# Redesigning a nanobody loop by loop against a DUF4336 protein

The target is a DUF4336 domain-containing protein from Alphaproteobacteria, and the binder is a nanobody, numbered here sequentially along its chain.

Target sequence: MTSFIPYAPLNVPKPFGEDIWIVDGPEIRMDFGPGSFPFPTRMTVVRVDGALWIHSPIAPDEALFDAIDRLGTVAWLVAPNSIHYWYVADWQERYPGARTAAVPGLDTKAKRPFRIDAWLGDAIDGWPEPVDTILVPGTTVTEAVFFHRPSRTVLLTDLIENFEPQRARSALTRSIIRLAGVAHLRGRTPPDMRLTFWPKRSAVRAAVEGILDWDCERVVMAHGLPYDSGGAAELRRALGWAV

Starting nanobody: QVQLQESGGGLVQAGGSLRLSCAASGNTFNIVFMGWYRQAPGKERELVASIVYEGDTKYADSVKGRFTISRDNAKNTVYLQMNSLKPEDTAVYYCAALRLLGGPFLLLQGGLKWYWGQGTQVTVSS

This is the structural model for those sequences.
């Protein structure tokens, strides 16, 4: 029995908008002494002219790979922050022709090495035209945020967490979610992550203003319930601390 | 910092009752968990009973039906009512609290911190 009631089915691309799918993956656990906190995983797939762009790859699975192959040809693997890179190496092994884009600094921070072909934040040859990028610079974690124009979807990773407490089977986990203020309907930037942005807050404000200017319809994040509508209002609420 | 002060331990005959108290003082904001652990000589410290921020309780199988944890939020105090005590309940009882200092991001390179009391002896004579 998992720590969260999963967003079933797992390892199956689920339509989220025009040429965009989300894939919910198995949870991972992070320890804090005599306990641990579960994190359900999620990746996002965008298709542009038959080529697939894979955001925050989840754990490898043969049925998942088969489903991805039916959607198109994997062209890009994306490590959007220094946390959500763990499975990139496994996906490179399965898709050796794919190019990999990563946030700056991940070449020295990654505990599991993988090839980096392009740096997020730079101009990138062959990047999918309808996918815009803004970096939110942090002292500990920089997060690349993306906008998929055809579906009007903003792709976040950890910048907003939006856990549904009722899916957590542990009362301790529910209590942590609620006190951290990362519970749906009021998902937000985790307080510990927010503190890491303080030294660069002018650049963070500019980045968030750009993100809000996209005026999105949909928002996906790595953890919790995505917003399939009303995304612009949710981003203004959740990221208001930065502007 | 959180300080935890236990009271209510002592010597009691088998079948008797005791009520332990644990008062939390200092920076008690964002306590997500309070609980009682016990350690008998030669044994590992074990969870006896706990209560989380939302009010849910949990008990070790060995104490279910005999022990009740409760709290008084106005006093920042948790209580352990121990009834039908057995000699095997003899142990030092420690109060523990888990405080959320940050959020659930990157788990908590200092975002969750445990605090422990000094312990109170409970001795159940046969």

Every structure, contact and outcome below comes from a structure prediction model; none of it has been measured in an assay.

## 1. Pro104Phe/Leu108Arg/Gln109Gly

Q: What happens when three residues of the binder's third loop (CDR3) change together: Pro104 to phenylalanine, Leu108 to arginine and Gln109 to glycine?

A: Predicted affinity rises, and this variant becomes the best design so far. Pro104 rested on the target's Phe37, Ala180 and Val182. Phe104 instead meets Ile83, Thr140, Val141 and Met193, and its backbone hydrogen-bonds to Asp192. Arg108 now lies along Ile83, while Gly109 makes only light contact. The whole pose shifts, so no single change can take the credit; a larger, aromatic side chain at 104 probably suits this largely nonpolar surface.

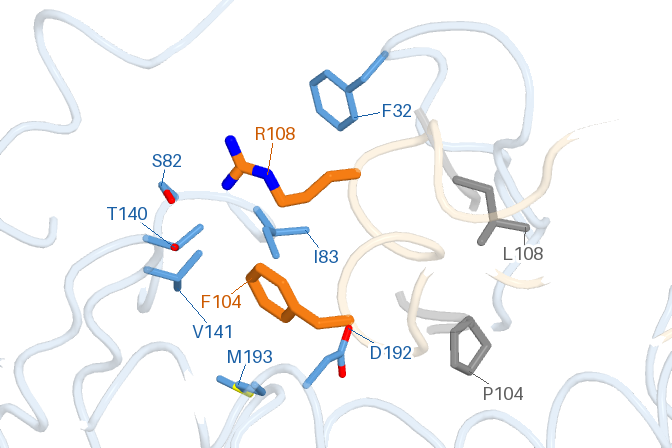
Pro104Phe and Leu108Arg, with the old side chains in gray, the new ones in orange and target residues including Ile83, Val141 and Asp192 in blue. Each close-up shows one of several predicted models, with close polar atoms joined by dashes; the text follows the consensus of the predictions, so the two can differ.

## 2. Val52Tyr/Asp56Glu/Leu100Trp

Q: Two changes fall in the second loop (CDR2), Val52Tyr and Asp56Glu, and one in CDR3, Leu100Trp. How does the set fare?

A: It is superior by the score and is carried forward. Tyr52 still covers the target's Ala171 and Leu172, as valine did, but gives up Ser175. Glu56 keeps both the contact with Ala171 and the salt bridge to Arg174. Trp100 holds on to Leu179 and Ala180 and adds Ile176. That extra nonpolar contact may help, though the pose moves again and the three changes are not separated.

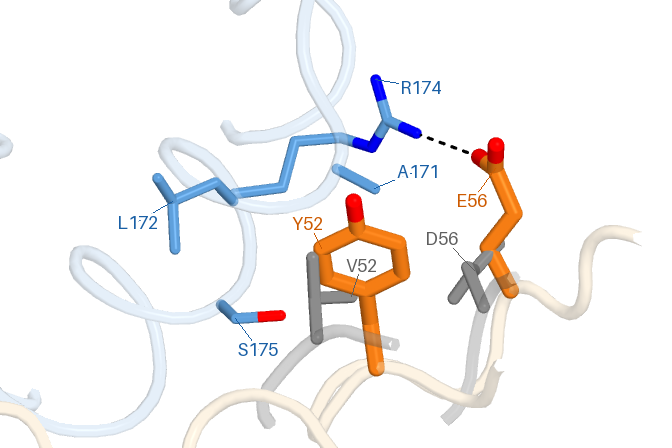
Val52Tyr and Asp56Glu beside the target's Ala171, Leu172, Arg174 and Ser175.

## 3. Tyr53Asn/Glu54Trp/Leu98Tyr

Q: What if CDR2 takes Tyr53Asn and Glu54Trp while CDR3 takes Leu98Tyr?

A: Predicted binding is greatly reduced, so the best design so far stands. Tyr53 touched the target's Ser175, Arg178 and Leu179; Asn53 keeps Leu179 and a hydrogen bond to Ser175. Glu54 had a salt bridge to Arg174, which Trp54 can only lie against. Tyr98 does gain Leu172. Losing a negative charge next to a positively charged arginine is a likely part of the cost.

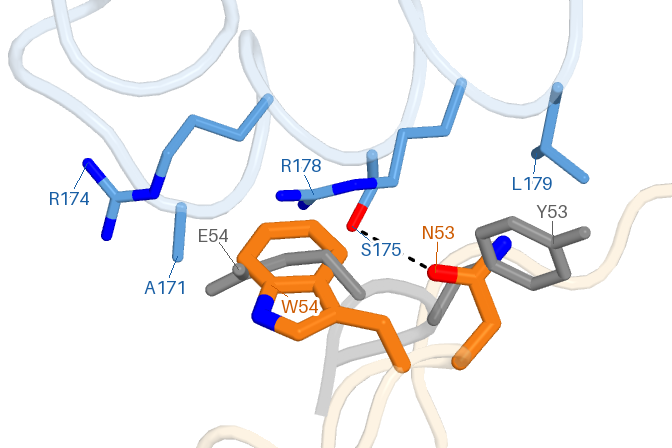
Tyr53Asn and Glu54Trp near the target's Arg174, Ser175, Arg178 and Leu179.

## 4. Ile31Phe/Phe105Tyr/Leu107Ile

Q: Ile31Phe sits in the first loop (CDR1), with Phe105Tyr and Leu107Ile in CDR3. Does this combination help?

A: It is strongly disfavored by the calculation and is dropped. Residue 31 only grazes the target's Leu179 before and after. Tyr105 gains hydrogen bonds to His84, Asp158 and His223, but loses the contacts phenylalanine had with Val141 and Met193. Ile107 no longer touches Phe32, and neighboring Arg108 loses its backbone hydrogen bond with Phe37. The new polar contacts apparently do not make up for what goes missing.

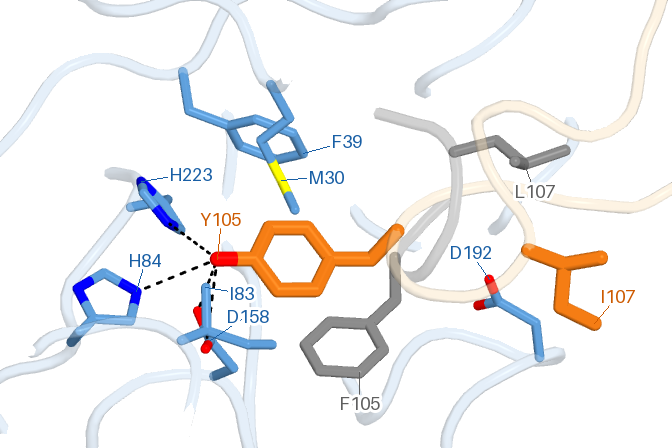
Phe105Tyr and Leu107Ile with target residues including Ile83, His84, Asp158 and His223.

## 5. Tyr52Val/Phe104Leu/Gly109Gln

Q: Can the binder take valine at 52 again, with Phe104Leu and Gly109Gln in CDR3?

A: By the score it is far inferior, and the best design so far is kept. In that design, Phe104 sits among the target's Phe37, Phe39, Glu161, Phe163, Ile176, Ile177, Ala180, Val182 and Pro190, while Tyr52 covers Ala171 and Leu172. For this variant the model settles on no trustworthy placement, so there are no new contacts to interpret. Leucine's smaller, non-aromatic side chain may fill the site around 104 less well.

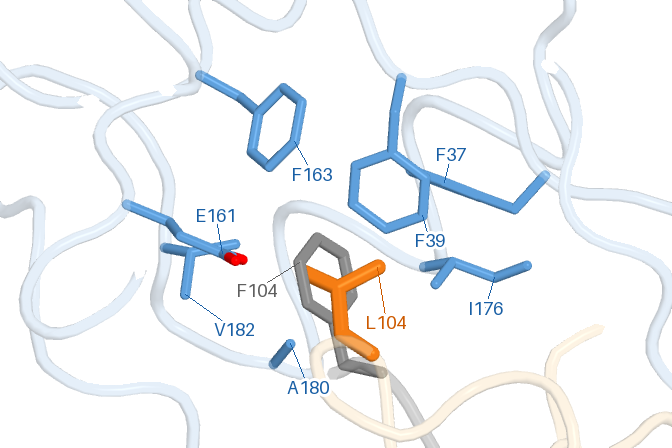
Phe104Leu among target residues including Phe37, Glu161, Phe163 and Val182.

## 6. Tyr53Asn/Leu106Lys/Arg108Leu

Q: What follows from Tyr53Asn in CDR2 combined with Leu106Lys and Arg108Leu in CDR3?

A: Predicted affinity falls sharply, and the variant is set aside. Before the changes, Tyr53 and Leu106 each made a backbone hydrogen bond, to the target's Ser175 and Asp192 respectively, and Arg108 rested on Phe32 and Phe39 while pairing through its backbone with Phe37. The model is not sure where this variant sits, so the contacts cannot say which change matters most.

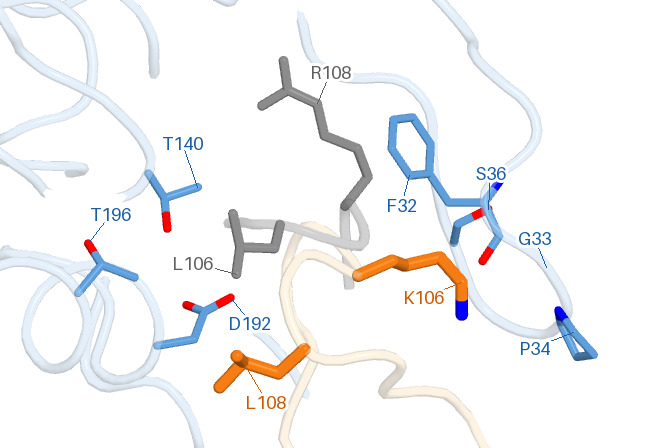
Leu106Lys and Arg108Leu, laid onto the earlier design's pose, near target residues including Phe32, Pro34 and Asp192.

## 7. Trp100Leu/Phe104Leu

Q: Both changes here swap a large aromatic residue in CDR3 for leucine. How much does that matter?

A: Predicted binding is reduced, plainly though less drastically than in the last few variants, and neither change is kept. Leu100 retains the target's Ile176 and Leu179 but loses Ala180. Leu104 still reaches Phe37, Ile176, Ile177 and Ala180, yet gives up Phe39, Glu161, Phe163, Val182, Pro190 and the backbone hydrogen bond to Asp192. The likely reason is that leucine covers less surface than either aromatic ring system.

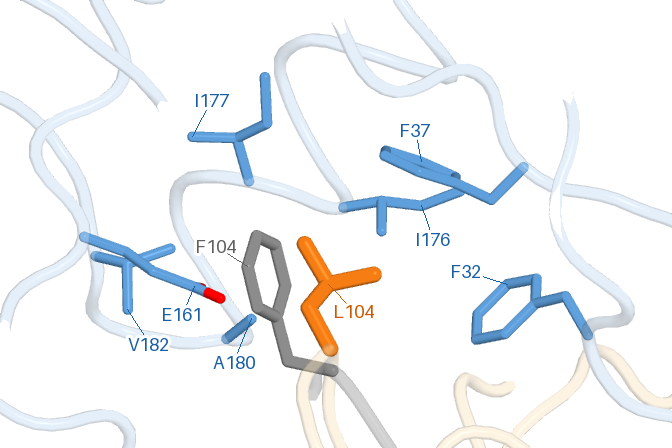
Phe104Leu with target residues including Phe37, Glu161, Ile177 and Val182.

## 8. Ile31Thr/Phe104Ile/Gly109Asn

Q: Would isoleucine serve at 104, alongside Ile31Thr in CDR1 and Gly109Asn in CDR3?

A: The calculation strongly disfavors it, and the best design so far is unchanged. Ile104 keeps the target's Phe37, Ala180 and Pro190 and the backbone hydrogen bond to Asp192, but the rest of phenylalanine's contacts vanish. Thr31 grazes Leu179 much as isoleucine did, and Asn109 finds no lasting partner. Nearby, Gly111 loses its backbone hydrogen bond with Pro34. Again, a smaller side chain at 104 seems to leave nonpolar surface uncovered.

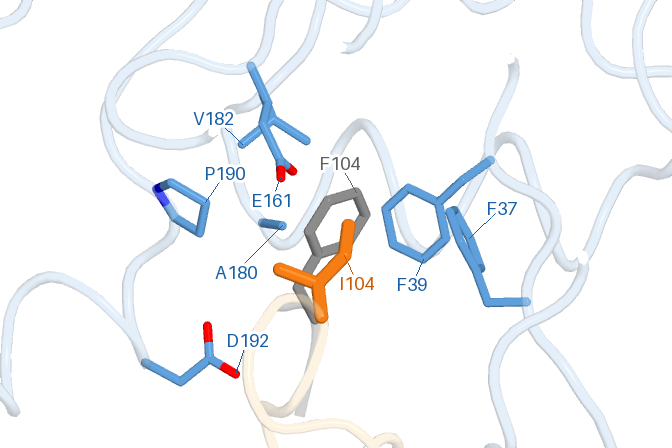
Phe104Ile near target residues including Phe39, Glu161, Ala180 and Pro190.

## 9. Val32Thr/Gly103Ser/Phe104Met

Q: Methionine is long and flexible. Can it stand in at 104, with Val32Thr in CDR1 and Gly103Ser beside it?

A: This variant is far inferior by the score and goes no further. Met104 reaches the target's Phe37, Phe163, Ala180, Val182 and Pro190, but not Phe39, Glu161, Ile176 or Ile177, and the backbone hydrogen bond to Asp192 is gone. Ser103 makes its own hydrogen bond to Asp192, while Thr32 loses Ser175. Length without an aromatic ring may not be enough at 104, though three changes are mixed here.

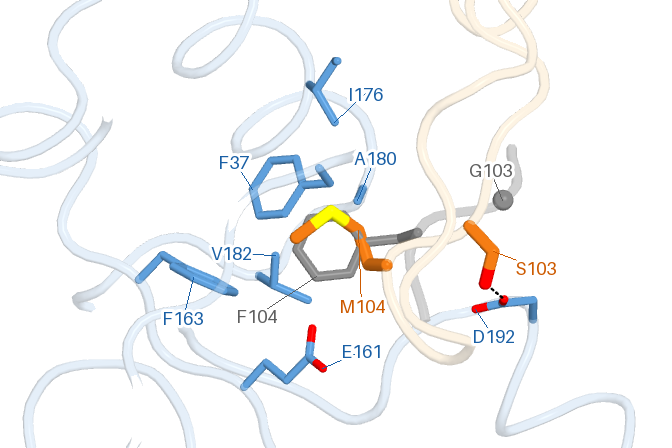
Gly103Ser and Phe104Met with target residues including Phe37, Phe163, Val182 and Asp192.

## 10. Tyr53Leu/Gly110Tyr/Gly111His

Q: What do bulkier residues do at two CDR3 glycines, Gly110Tyr and Gly111His, together with Tyr53Leu in CDR2?

A: Predicted affinity falls by a wide margin, so all three are discarded. Tyr110 gains a good deal: contacts with the target's Phe37, Thr173 and Ile176, and hydrogen bonds to Thr173 and Gly35. But His111 loses the backbone hydrogen bond with Pro34, Leu53 keeps only Leu179, and Phe104 loses Phe37 and Ala180. The added bulk may disturb neighbors that were already well placed.

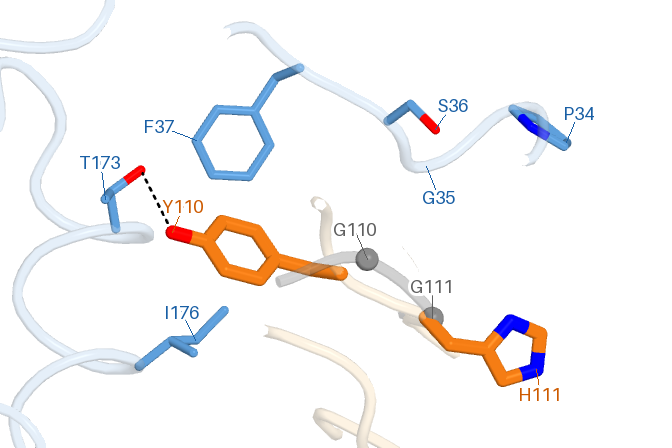
Gly110Tyr and Gly111His near target residues including Pro34, Gly35, Phe37 and Thr173.

## 11. Glu54Asp/Phe104Leu/Gly109Gln

Q: Glu54Asp preserves the charge in CDR2. How does it do with Phe104Leu and Gly109Gln?

A: Predicted binding is much reduced, and the earlier design stays in place. Asp54 keeps the salt bridge to the target's Arg174 and the backbone hydrogen bond to Ser175, losing only its contact with Ser175's surface. Leu104 is left with Phe37, Val182 and the backbone hydrogen bond to Asp192. Gln109 just brushes Phe32. With the charge preserved, the loss of nonpolar contact at 104 looks the likelier problem.

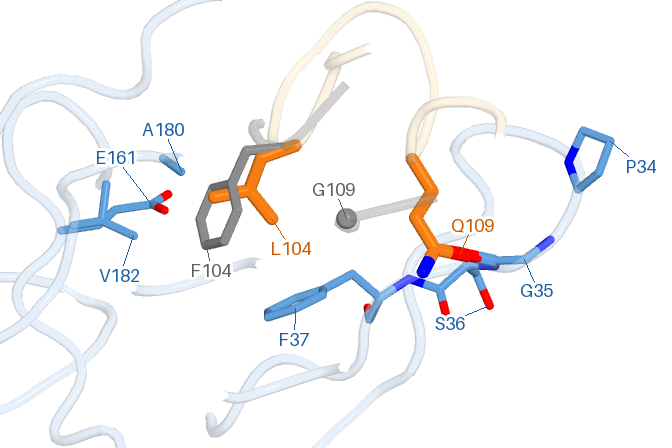
Phe104Leu and Gly109Gln near target residues including Phe37, Glu161, Ala180 and Val182.

## 12. Phe104Leu/Phe105Tyr/Arg108Leu

Q: What if three CDR3 positions change at once: Phe104Leu, Phe105Tyr and Arg108Leu?

A: The outcome is a large drop in predicted affinity, and nothing is carried forward. Leu104 keeps only the target's Phe37 and Pro190 plus the backbone hydrogen bond to Asp192. Tyr105 gains hydrogen bonds to Asp158 and Glu161. Leu108 loses Phe32, Phe39 and the backbone pairing with Phe37. New polar bonds at 105 do not appear to offset thinner contact elsewhere.

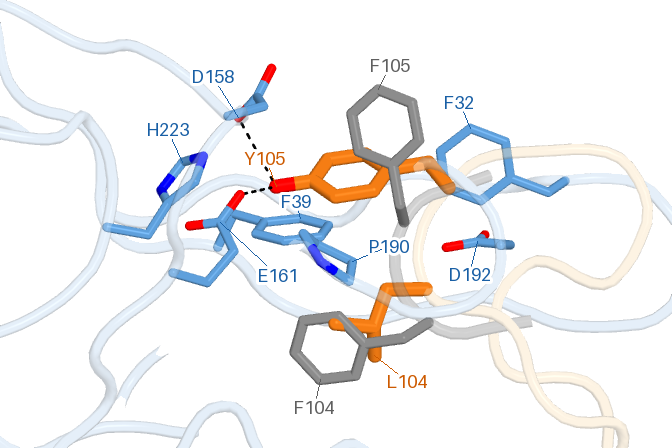
Phe104Leu and Phe105Tyr near target residues including Phe39, Asp158, Glu161 and Pro190.

## 13. Phe104His/Phe105Tyr/Gly110Thr

Q: Does a polar ring work at 104? Here Phe104His joins Phe105Tyr and Gly110Thr, all in CDR3.

A: It is heavily disfavored by the calculation, leaving the best design so far as it was. His104 gains a hydrogen bond to the target's Glu161 and stays near Phe37 and Pro190, but most nonpolar contacts disappear. Tyr105 is reduced to Ile83 and Asp158, and Thr110 touches Phe32 and Pro34 only lightly. Histidine's polarity probably fits poorly among so many nonpolar side chains.

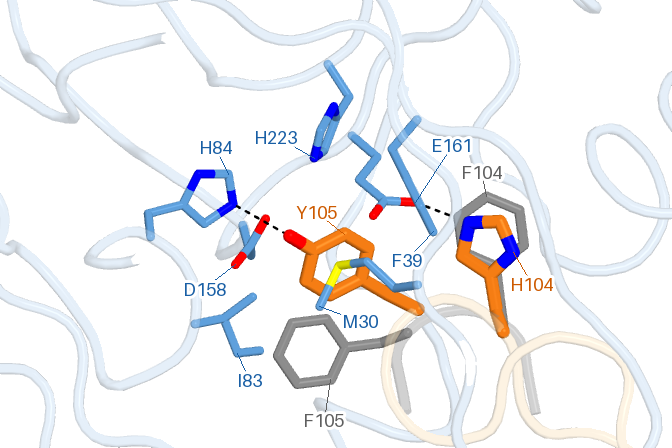
Phe104His and Phe105Tyr near target residues including Ile83, Asp158, Glu161 and His223.

## 14. Ile31Val/Leu106Val/Gly111Ala

Q: These changes are small in size: Ile31Val in CDR1, Leu106Val and Gly111Ala in CDR3. Are they tolerated?

A: Not by this model: the variant is far inferior by the score and is rejected. Val106 loses the backbone hydrogen bond to the target's Asp192, and Ala111 loses the one with Pro34. Trp100, though unchanged, comes away from Leu179 and Ala180. Arg108 gains a salt bridge with Asp192. The lost backbone bonds may contribute, but the variant cannot say which change is responsible.

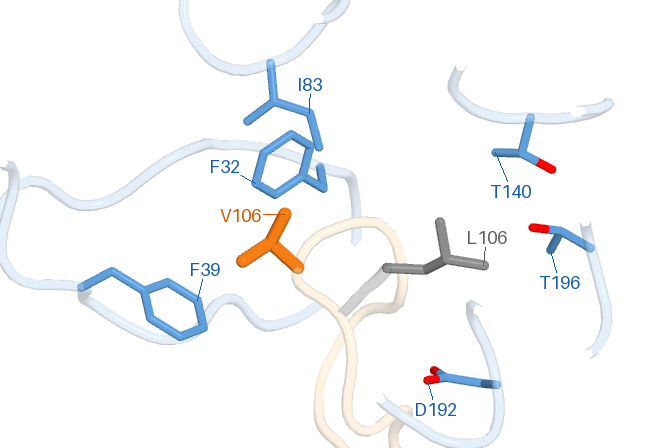
Leu106Val with target residues including Phe32, Phe39, Ile83 and Asp192.

## 15. Glu56Thr/Gly103His

Q: What happens when Glu56 in CDR2 gives up its charge for threonine, and Gly103 in CDR3 becomes histidine?

A: Predicted binding is improved, and this variant becomes the best design so far. Thr56 stays against the target's Ala171 and exchanges the salt bridge to Arg174 for a hydrogen bond. His103 only skims Asp192, as glycine did. These contacts do not explain the gain, nor show which change brings it.

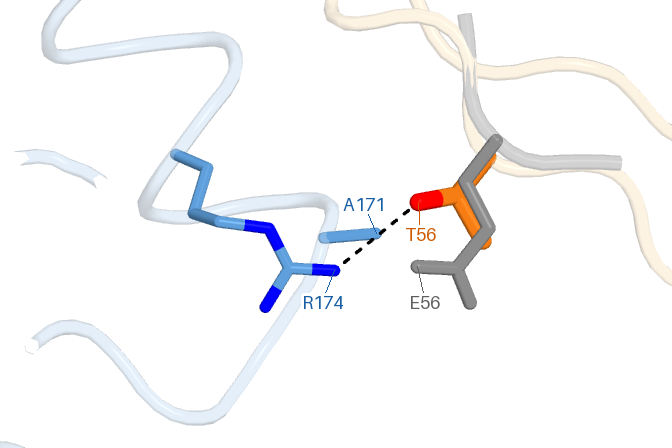
Glu56Thr beside the target's Ala171 and Arg174.

## 16. Tyr52Asp/Glu54His/Arg108Leu

Q: Finally, how do Tyr52Asp and Glu54His in CDR2 combine with Arg108Leu in CDR3?

A: Predicted affinity falls steeply, and the changes are not kept. They replace Tyr52, which covers the target's Ala171 and Leu172; Glu54, with its salt bridge to Arg174; and Arg108, resting on Phe32 and Phe39. The model gives no reliable placement, so the new contacts are unknown. Losing the negative charge opposite Arg174 is one plausible factor.

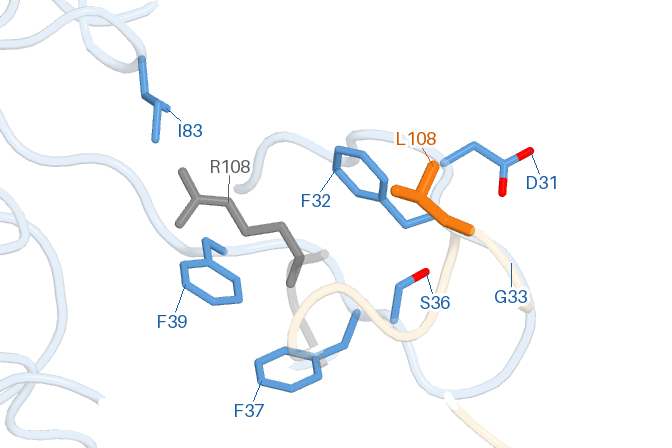
Arg108Leu, laid onto the earlier design's pose, near target residues including Phe32, Phe37, Phe39 and Ile83.

## The final design

The best design overall is the variant from trial 15, which the calculation favors by a large margin over the starting nanobody.

Final nanobody: QVQLQESGGGLVQAGGSLRLSCAASGNTFNIVFMGWYRQAPGKERELVASIYYEGTTKYADSVKGRFTISRDNAKNTVYLQMNSLKPEDTAVYYCAALRWLGHFFLLRGGGLKWYWGQGTQVTVSS

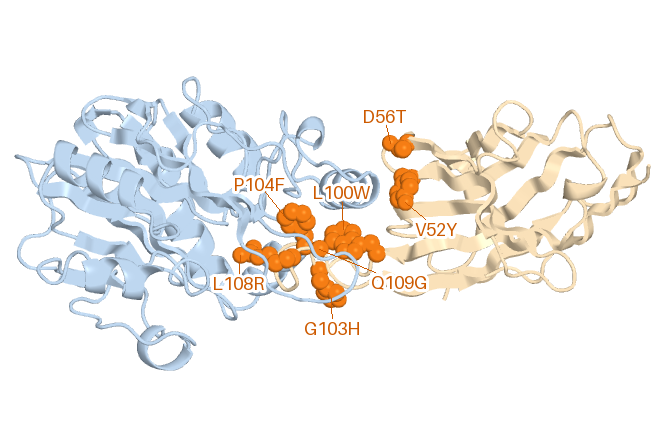
The whole complex, with the target in pale blue, the nanobody in pale orange and the side chains that differ from the start as orange spheres.

## What this target wants from a binder

The predictions favor a large aromatic residue at the center of CDR3. Phe104 reaches a broad, mostly nonpolar site running from Phe37 to Pro190, and every variant replacing it with leucine, isoleucine, methionine or histidine scores worse, though always alongside other changes. Trp100 extends the nonpolar contact over Ile176, Leu179 and Ala180. Phe105 is best left as phenylalanine: tyrosine adds hydrogen bonds, yet each variant carrying it loses.

In CDR2, the predictions favor Tyr52 on Ala171 and Leu172, Tyr53 by Ser175, and a negative charge at 54 facing Arg174. Position 56 is more flexible, since aspartate, glutamate and threonine all reach Arg174, and threonine is in the final design.

Arg108 is worth keeping, as every variant with leucine there fares far worse. So are Leu106 and the glycines at 109, 110 and 111, where all later replacements lose. Because the changes came in groups, these are leanings, not proofs. What to avoid, on this evidence, is shrinking or polarizing 104, removing the charge at 54, and trading established nonpolar contact for a few new hydrogen bonds.